Design review: a nanobody against an ACT domain-containing protein

The target, an ACT domain-containing protein from an unclassified Gemmatimonadota bacterium, possibly shown as just one domain: MKQARTVTVRLEEELLTLGRACGVLRRHNLPIRDFAVVSNGHPGTWKLSCVIEAEDAALKGLVLQINNVIGVRETTVTPSFLSEVS

The starting binder, a 118-residue nanobody: EVQLVESGGGLVQPGGSLRLSCTASGMTFPIRSMGWYRQAPGNQRELAATIISNGRTYYADSVKGRFTISRDKNTVYLQMNSLKPEDTAVYYCHLTAYEDEYTLKEYWGQGTQVTVSS

Predicted structure:
């Protein structure tokens, strides 16, 4: 079952790092919406966000590879609506 | 809770050496990376060196060949040789860890001052 999830990645404010993260996105070739990169947030970093509609296994594979990019500092994945209260 | 304790900063003459250390405690998650950022007065904080859990290392161009990063369990070391006045900065220990299969979180030390001056 495909589900839409928001992937948020905070990474070094460096084009090489952004390019490597985008390379992971390109290689996985999953449907992406609302792709944005902004400097809002922490100094010296960019926030990359996108909505990805995929099955759990495909999303897990993508996120694991994103987290292996040098310069990625934080990653979160949330449902297409508010995160569950736990 | 995760805590990072730094040591080893100080005042040194140009050409001298210092060894920084940082120990992480309170870890309940696998560490992905440990490293050092530095911030000189009037500048933004920048990555100086980092070591990944698989042993790979990365260095900023400005410190390559002079700085060596190493890790022993939850302690990361930065050997700084051939120090220059440009290396004067507060050095912050930095750690990233997996909170779960998706979540990567970062943690910071309080910083230690390194001053290179004649």
């Amino acid at each position: 079952m495909k589900q839409a999830r928001t992937v948020t990645v905070r990474l070094e404010e460096e084009l090489l790092t952004l390019g490597r993260a985008c390379g992971v996105l390109r290689r996985h070739n999953l449907p992406i919406r609302d792709f944005a990169v902004v400097s809002n947030g922490h100094p010296g970093t960019w926030k990359l966000s996108c909505v990805i509609e995929a099955e759990d296994a495909a999303l897990k594979g993508l996120v694991l590879q994103i987290n292996n990019v040098i310069g990625v500092r934080e990653t979160t994945v949330t449902p297409s609506f508010l995160s569950e209260v736990s | 809770e995760v805590q990072l304790v730094e040591s080893g900063g100080g005042l040194v003459q140009p050409g001298g050496s210092l060894r920084l250390s940082c120990t992480a405690s309170g870890m309940t998650f696998p560490i992905r990376s440990m490293g050092w950022y530095r911030q000189a007065p009037g500048n933004q904080r920048e990555l100086a060196a980092t070591i990944i859990s698989n042993g790979r290392t990365y260095y900023a161009d400005s410190v390559k060949g002079r700085f060596t990063i190493s890790r022993d369990k939850n302690t990361v070391y930065l050997q700084m040789n051939s120090l220059k006045p440009e290396d004067t900065a507060v050095y912050y220990c930095h750690l990233t860890a997996y909170e779960d299969e998706y979540t990567l979180k970062e943690y910071w030390g309080q910083g230690t001052q390194v001053t290179v001056s004649s």

The site spans a target helix bearing L59, K60, V63 and N67, a loop around I70, and a strand from R73 to V77, with R10 and E12 nearby. The binder lays CDR3 along the helix and strand, while CDR1 and CDR2 meet the helix end and loop. From the binder's framework, Y37 hydrogen-bonds to target E12 and W108 rests on target R73. Numbering runs sequentially along each chain and follows no antibody scheme. Every structure and outcome here is a computed prediction, not a laboratory measurement. Each variant makes its swaps on the running best, initially the starting binder.

Variant 1. Y98->F + Y102->L + L104->E yields a binder predicted to grip far less firmly than the running best. Before these CDR3 swaps, Y98 lies against target N67, Y102 covers target L59, K60, V63 and V77, and L104 fits among target N67, V72 and E74. Afterwards no reliable pose emerges. A carboxylate beside target E74 is a plausible liability, but the swaps cannot be separated.

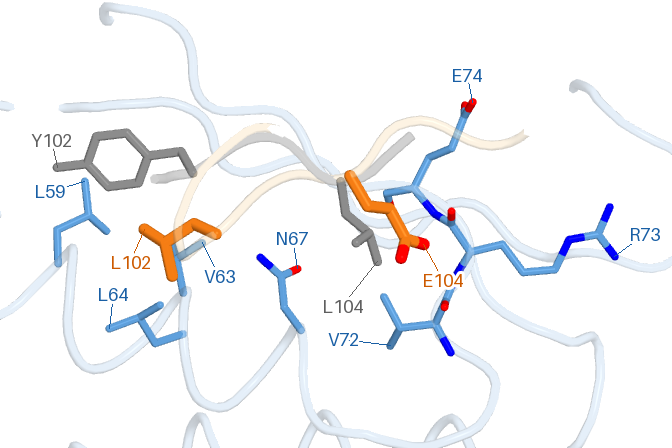
Y102->L and L104->E laid onto the earlier pose near target L59, V63, N67 and E74, with old side chains gray, new ones orange and target residues blue. Throughout, dashed lines are the polar contacts of just the one model drawn; a bond that most other predictions lack is treated as absent in the text.

Variant 2. With L104->Y in place, the binder is expected to bind far worse. The leucine sits between the target's helix and strand while its backbone hydrogen-bonds to that of target T75. With tyrosine the complex has no dependable arrangement, which suggests that a long, rigid ring fits this space poorly.

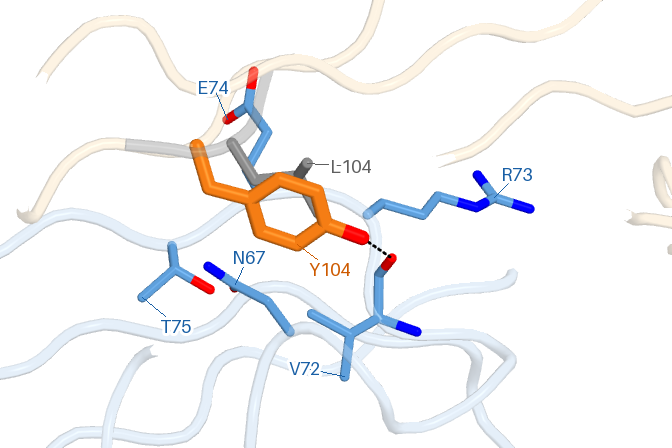
L104->Y among target N67, V72, R73, E74 and T75.

Variant 3. I52->F + E99->L + K105->R puts predicted binding above the running best. In CDR2, F52 leans on target I70 as the isoleucine did, perhaps offering it a broader nonpolar face. In CDR3, position 99 makes no lasting contact as either residue, and position 105 only grazes target R73 and E74 in both forms. The contacts do not reveal which swap helps. All three are carried forward in the new running best.

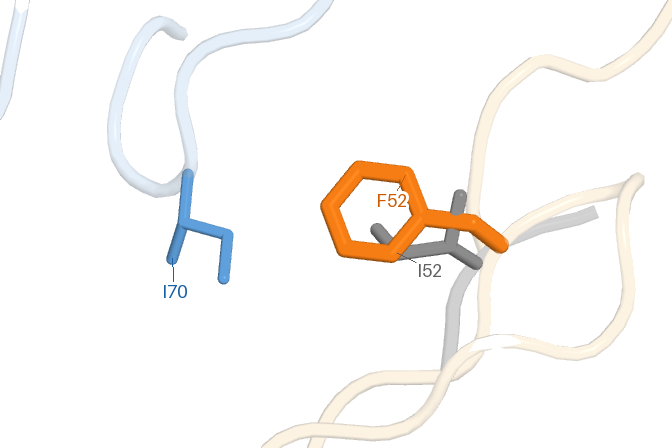
I52->F beside target I70.

Variant 4. In the Y102->F + L104->Y variant, the modelled bond with the target is far weaker. The pose shifts, and F102 keeps target L59, K60 and V77 but loses V63. Y104 retains the backbone bond to target T75, yet leaves V72, R73 and E74 and now touches V63. Binder R32 also loses its hydrogen bonds to the backbone of target N67, V69 and V72. The ring at 104 may be displacing the binder, though two swaps are in play.

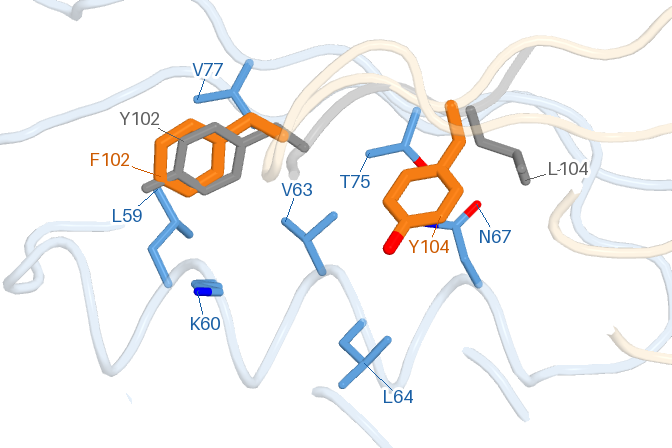
Y102->F and L104->Y against target L59, K60, V63, N67, T75 and V77.

Variant 5. Modelling L104->Y alone suggests far poorer binding. In the running best, the leucine touches target N67 and the whole stretch from V72 to T75, and the tyrosine version finds no credible pose. This swap is therefore enough by itself to account for a drop like that of variant 4.

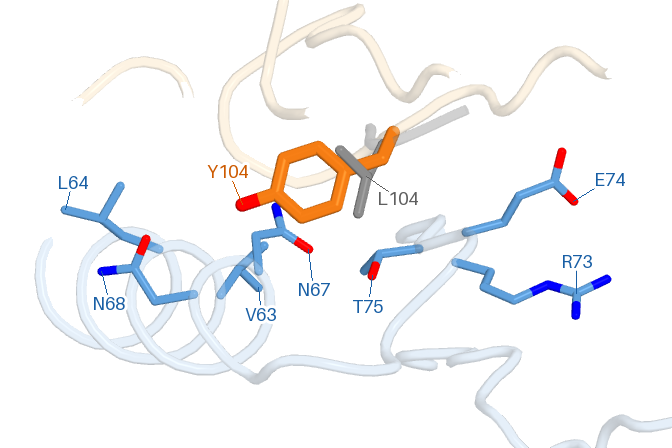
L104->Y laid onto the earlier pose near target V63, N67, R73, E74 and T75.

Variant 6. R32->N + E101->D + T103->I gives a binder expected to hold the target far less firmly. Beforehand, R32 in CDR1 bonds to the backbone of target N67, V69 and V72, E101 forms a salt bridge with target K60, and T103 only brushes target T75 and T76. The variant's placement is too uncertain to read new contacts from, so no single swap can be blamed.

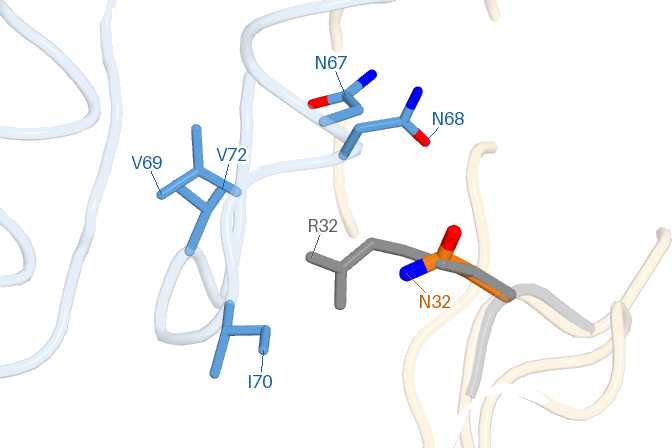
R32->N laid onto the earlier pose beside target N67, N68, V69, I70 and V72.

Variant 7. With Y102->F, the binder is predicted to bind about the same. The phenylalanine covers target L59, K60, V63 and V77 just as the tyrosine does, although binder L104 slips off target V72. This mostly nonpolar patch appears to need the ring more than the hydroxyl. The running best keeps Y102.

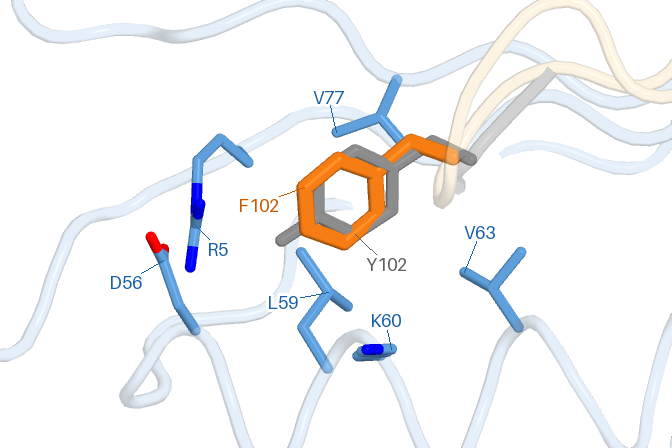
Y102->F with target R5, L59, K60, V63 and V77.

Variant 8. T96->D sends computed binding far below the running best. The CDR3 threonine only skims target R73, and the aspartate skims V72 and R73 without forming a salt bridge. Binder Y98 gains contact with target N67, but R32 loses its bond to target V69 and L104 loses target V72. One reading is that a short acid sits badly near the target's backbone carbonyls, despite the neighbouring arginine.

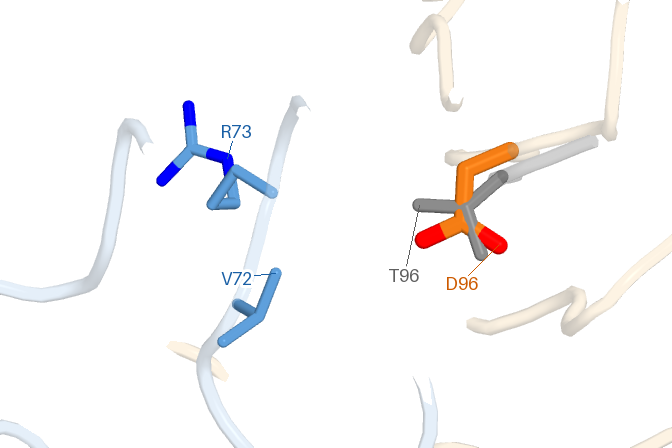
T96->D near target V72 and R73.

Variant 9. In the R32->N variant, the predicted bond with the target is stronger. Asparagine keeps the hydrogen bond to the backbone of target N67 and gives up those to V69 and V72. Elsewhere, binder F52 gains target N68, Y98 gains target N67, and Y102 hydrogen-bonds to target R5, while L104 loses target V72. The shorter side chain may let its neighbours settle against the helix. This becomes the running best, and it points to E101->D, T103->I or the combination as the trouble in variant 6.

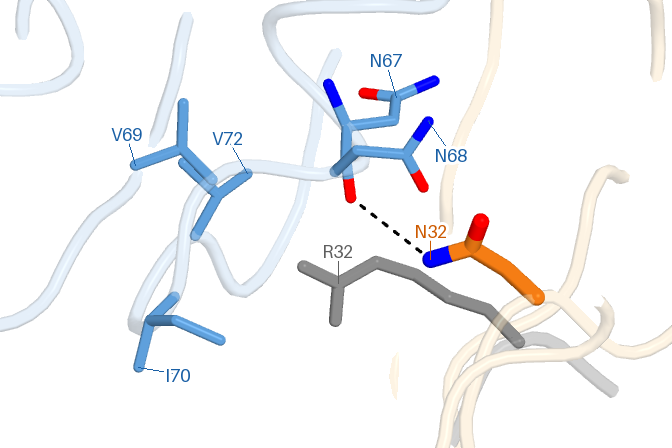
R32->N beside target N67, N68, V69, I70 and V72.

Variant 10. Modelling L99->E + Y102->F + R105->K suggests far poorer binding, with no trustworthy pose. Two swaps restore starting residues at positions that touch the target little or not at all. The third removes the hydroxyl that bonds to target R5, though it was harmless in variant 7. The contacts leave the size of the drop unexplained, and positions 99 and 105 may matter indirectly, through loop shape or overall charge.

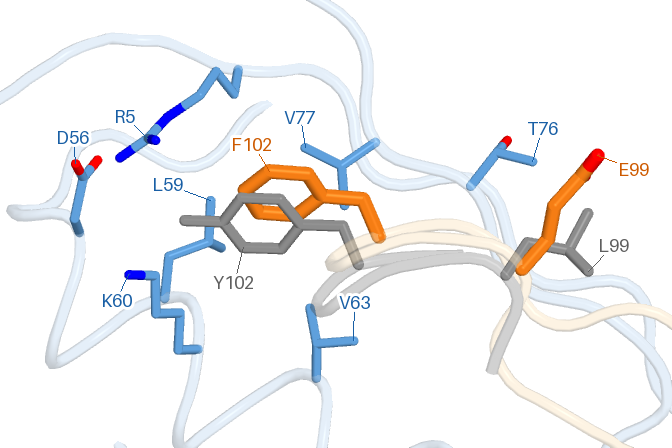
Y102->F and L99->E laid onto the earlier pose, with target R5, L59, K60, V63 and V77.

Variant 11. Y58->I + H94->A + E106->D produces a binder predicted to grip far less firmly. In the running best, Y58 of CDR2 rests on target I70 and H94 lightly touches target R73. E106 forms salt bridges with target R10 and R73, and its backbone bonds to target E74. The variant has no settled pose. Aspartate may be too short to reach both arginines, but the other swaps also trim side chains at the interface.

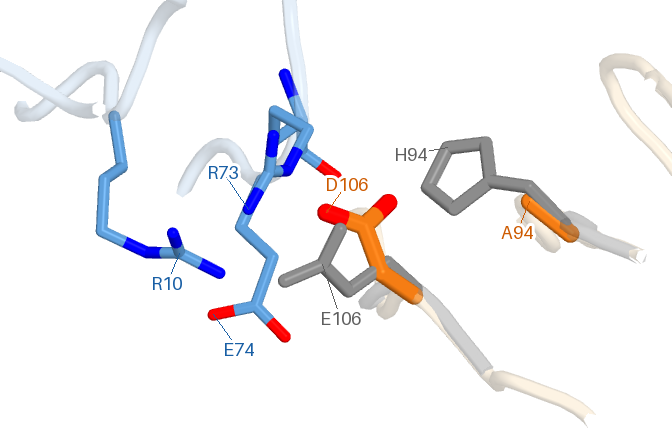
E106->D and H94->A laid onto the earlier pose near target R10, R73 and E74.

Variant 12. With L104->Y made on the N32 design, the binder is expected to bind far worse. The leucine here touches target N67, E74 and T75, and the tyrosine version cannot be placed reliably. Shortening residue 32 apparently makes no room for the ring.

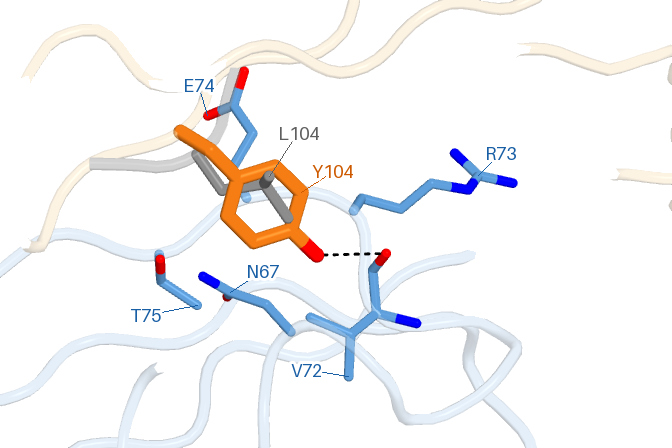
L104->Y with target N67, V72, R73, E74 and T75.

Variant 13. L104->K + E106->S leaves predicted binding far down on the running best. K104 keeps the backbone pairing with target T75 and adds hydrogen bonds to the backbone of target N67 and V72. S106 bonds to the backbone of target R73 and still bonds to E74, but the salt bridges to R10 and R73 are gone. Binder N32 and Y102 also lose their bonds to target N67 and R5, respectively. The new hydrogen bonds seem not to repay the lost charge pairs and leucine packing, though neither swap is isolated.

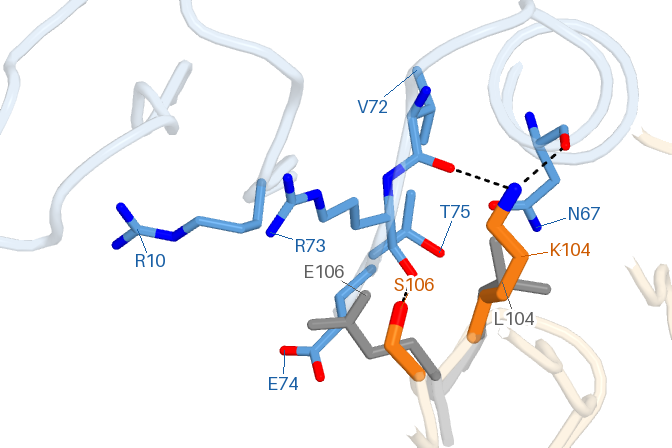
L104->K and E106->S with target R10, N67, V72, R73, E74 and T75.

Variant 14. In the T96->K + Y102->F variant, the computed bond with the target is stronger. Where threonine hardly reaches, lysine lies along target R73 and hydrogen-bonds to the backbone of V72. F102 holds target L59, K60 and V77 but loses V63 and the bond to R5. Binder N32 adds a hydrogen bond to target N68, Y98 leaves target N67, and E101 comes near the like-charged target D56. Since Y102->F was neutral earlier, lysine is the likelier contributor, although that test used a different background. Both swaps enter the running best.

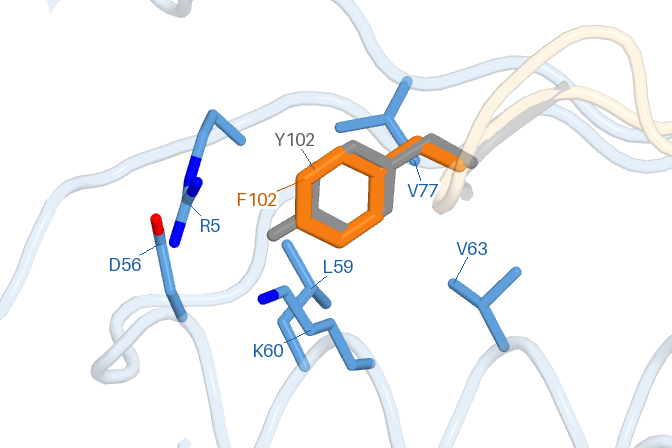
Y102->F with target R5, D56, L59, K60, V63 and V77.

Variant 15. Modelling K96->A suggests far poorer binding. Alanine can neither donate a side-chain hydrogen bond to the backbone of target V72 nor extend along R73, and no convincing pose remains. This single swap shows that the running best depends on the lysine, probably for both its reach and its amine.

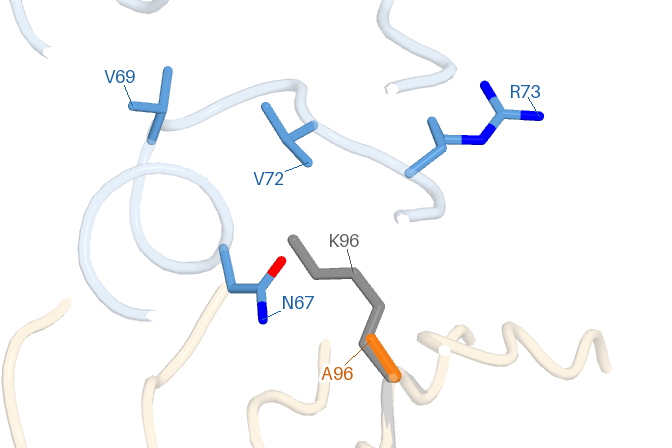
K96->A laid onto the earlier pose near target N67, V69, V72 and R73.

Variant 16. L104->F + R105->D makes a binder expected to grip far less firmly. A ring replaces the leucine lying against target N67, E74 and T75, and an acid replaces the arginine that grazes target E74. The binder has no well-defined position. Crowding and charge repulsion are both plausible, and this pair cannot distinguish them.

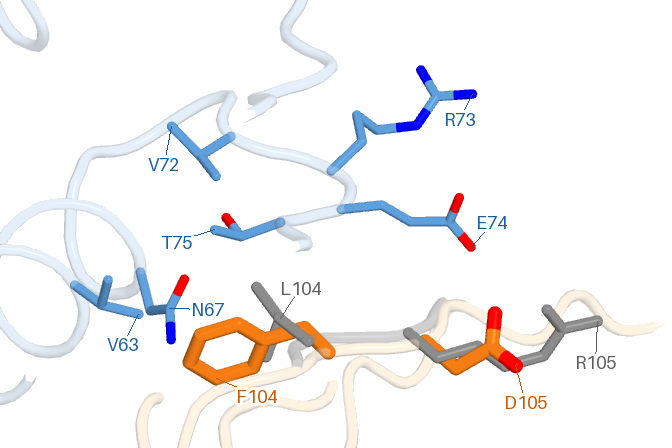
L104->F and R105->D laid onto the earlier pose near target V63, N67, R73, E74 and T75.

Variant 17. With N32->F, the binder is predicted to bind worse. Phenylalanine trades the hydrogen bonds to target N67 and N68 for packing against L64 and N67. Binder K96 gains hydrogen bonds and packing with target N67, but L104 loses its packing on target E74 and T75. The helix end seems to suit a compact polar residue better than a ring, which may disturb the seating of CDR3. The swap is not kept.

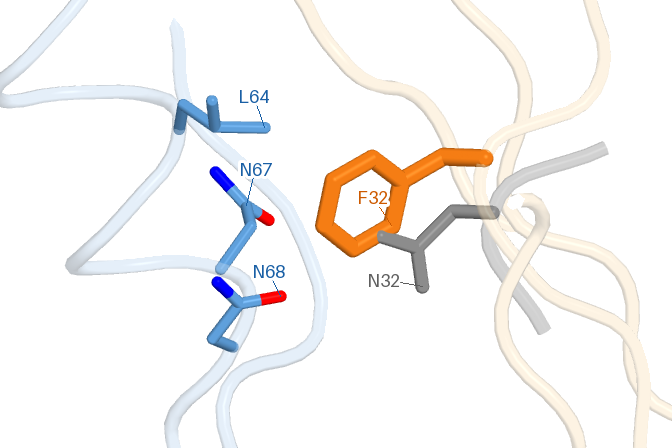
N32->F against target L64, N67 and N68.

The best design overall is variant 14, carrying R32->N + I52->F + T96->K + E99->L + Y102->F + K105->R. Its interface is modelled with confidence, and it is predicted to bind far better than the start.

The final sequence: EVQLVESGGGLVQPGGSLRLSCTASGMTFPINSMGWYRQAPGNQRELAATIFSNGRTYYADSVKGRFTISRDKNTVYLQMNSLKPEDTAVYYCHLKAYLDEFTLREYWGQGTQVTVSS

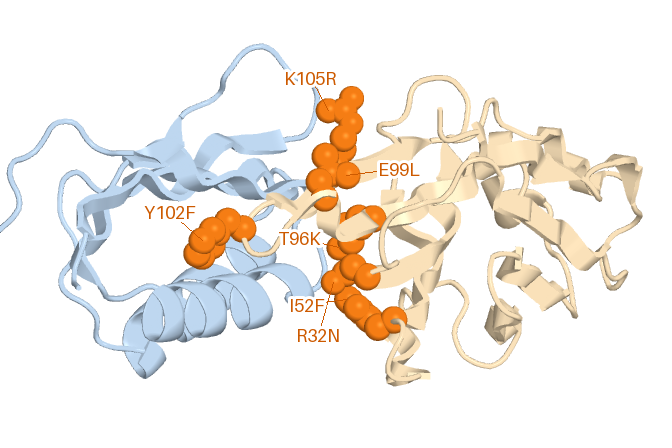
The whole final complex, with the target pale blue, the binder pale orange and the side chains that differ from the start as orange spheres.

The predictions favor a binder whose CDR3 pairs with the target strand at T75 and holds leucine at 104. Tyrosine there is consistently costly, while glutamate, lysine and phenylalanine appear only in combinations that fare badly. Position 96 favors a long, positive side chain that reaches the backbone of target V72, with aspartate and alanine to be avoided. Position 32 favors asparagine over arginine or phenylalanine for bonding to target N67 and N68. Position 102 accepts either tyrosine or phenylalanine over target L59, K60 and V77.

The favored design also keeps E106 paired with target R10 and R73, and E101 with target K60. Shortening either acid accompanies a large predicted loss, though never as a lone swap. Binder F52, R56 and Y58 cover target I70, while Y37 and W108 meet target E12 and R73. L99 and R105 are worth retaining despite their scant contact, with their individual roles unresolved. Throughout, extra hydrogen bonds do not improve predicted binding when they come at the cost of leucine packing or salt bridges along the target strand.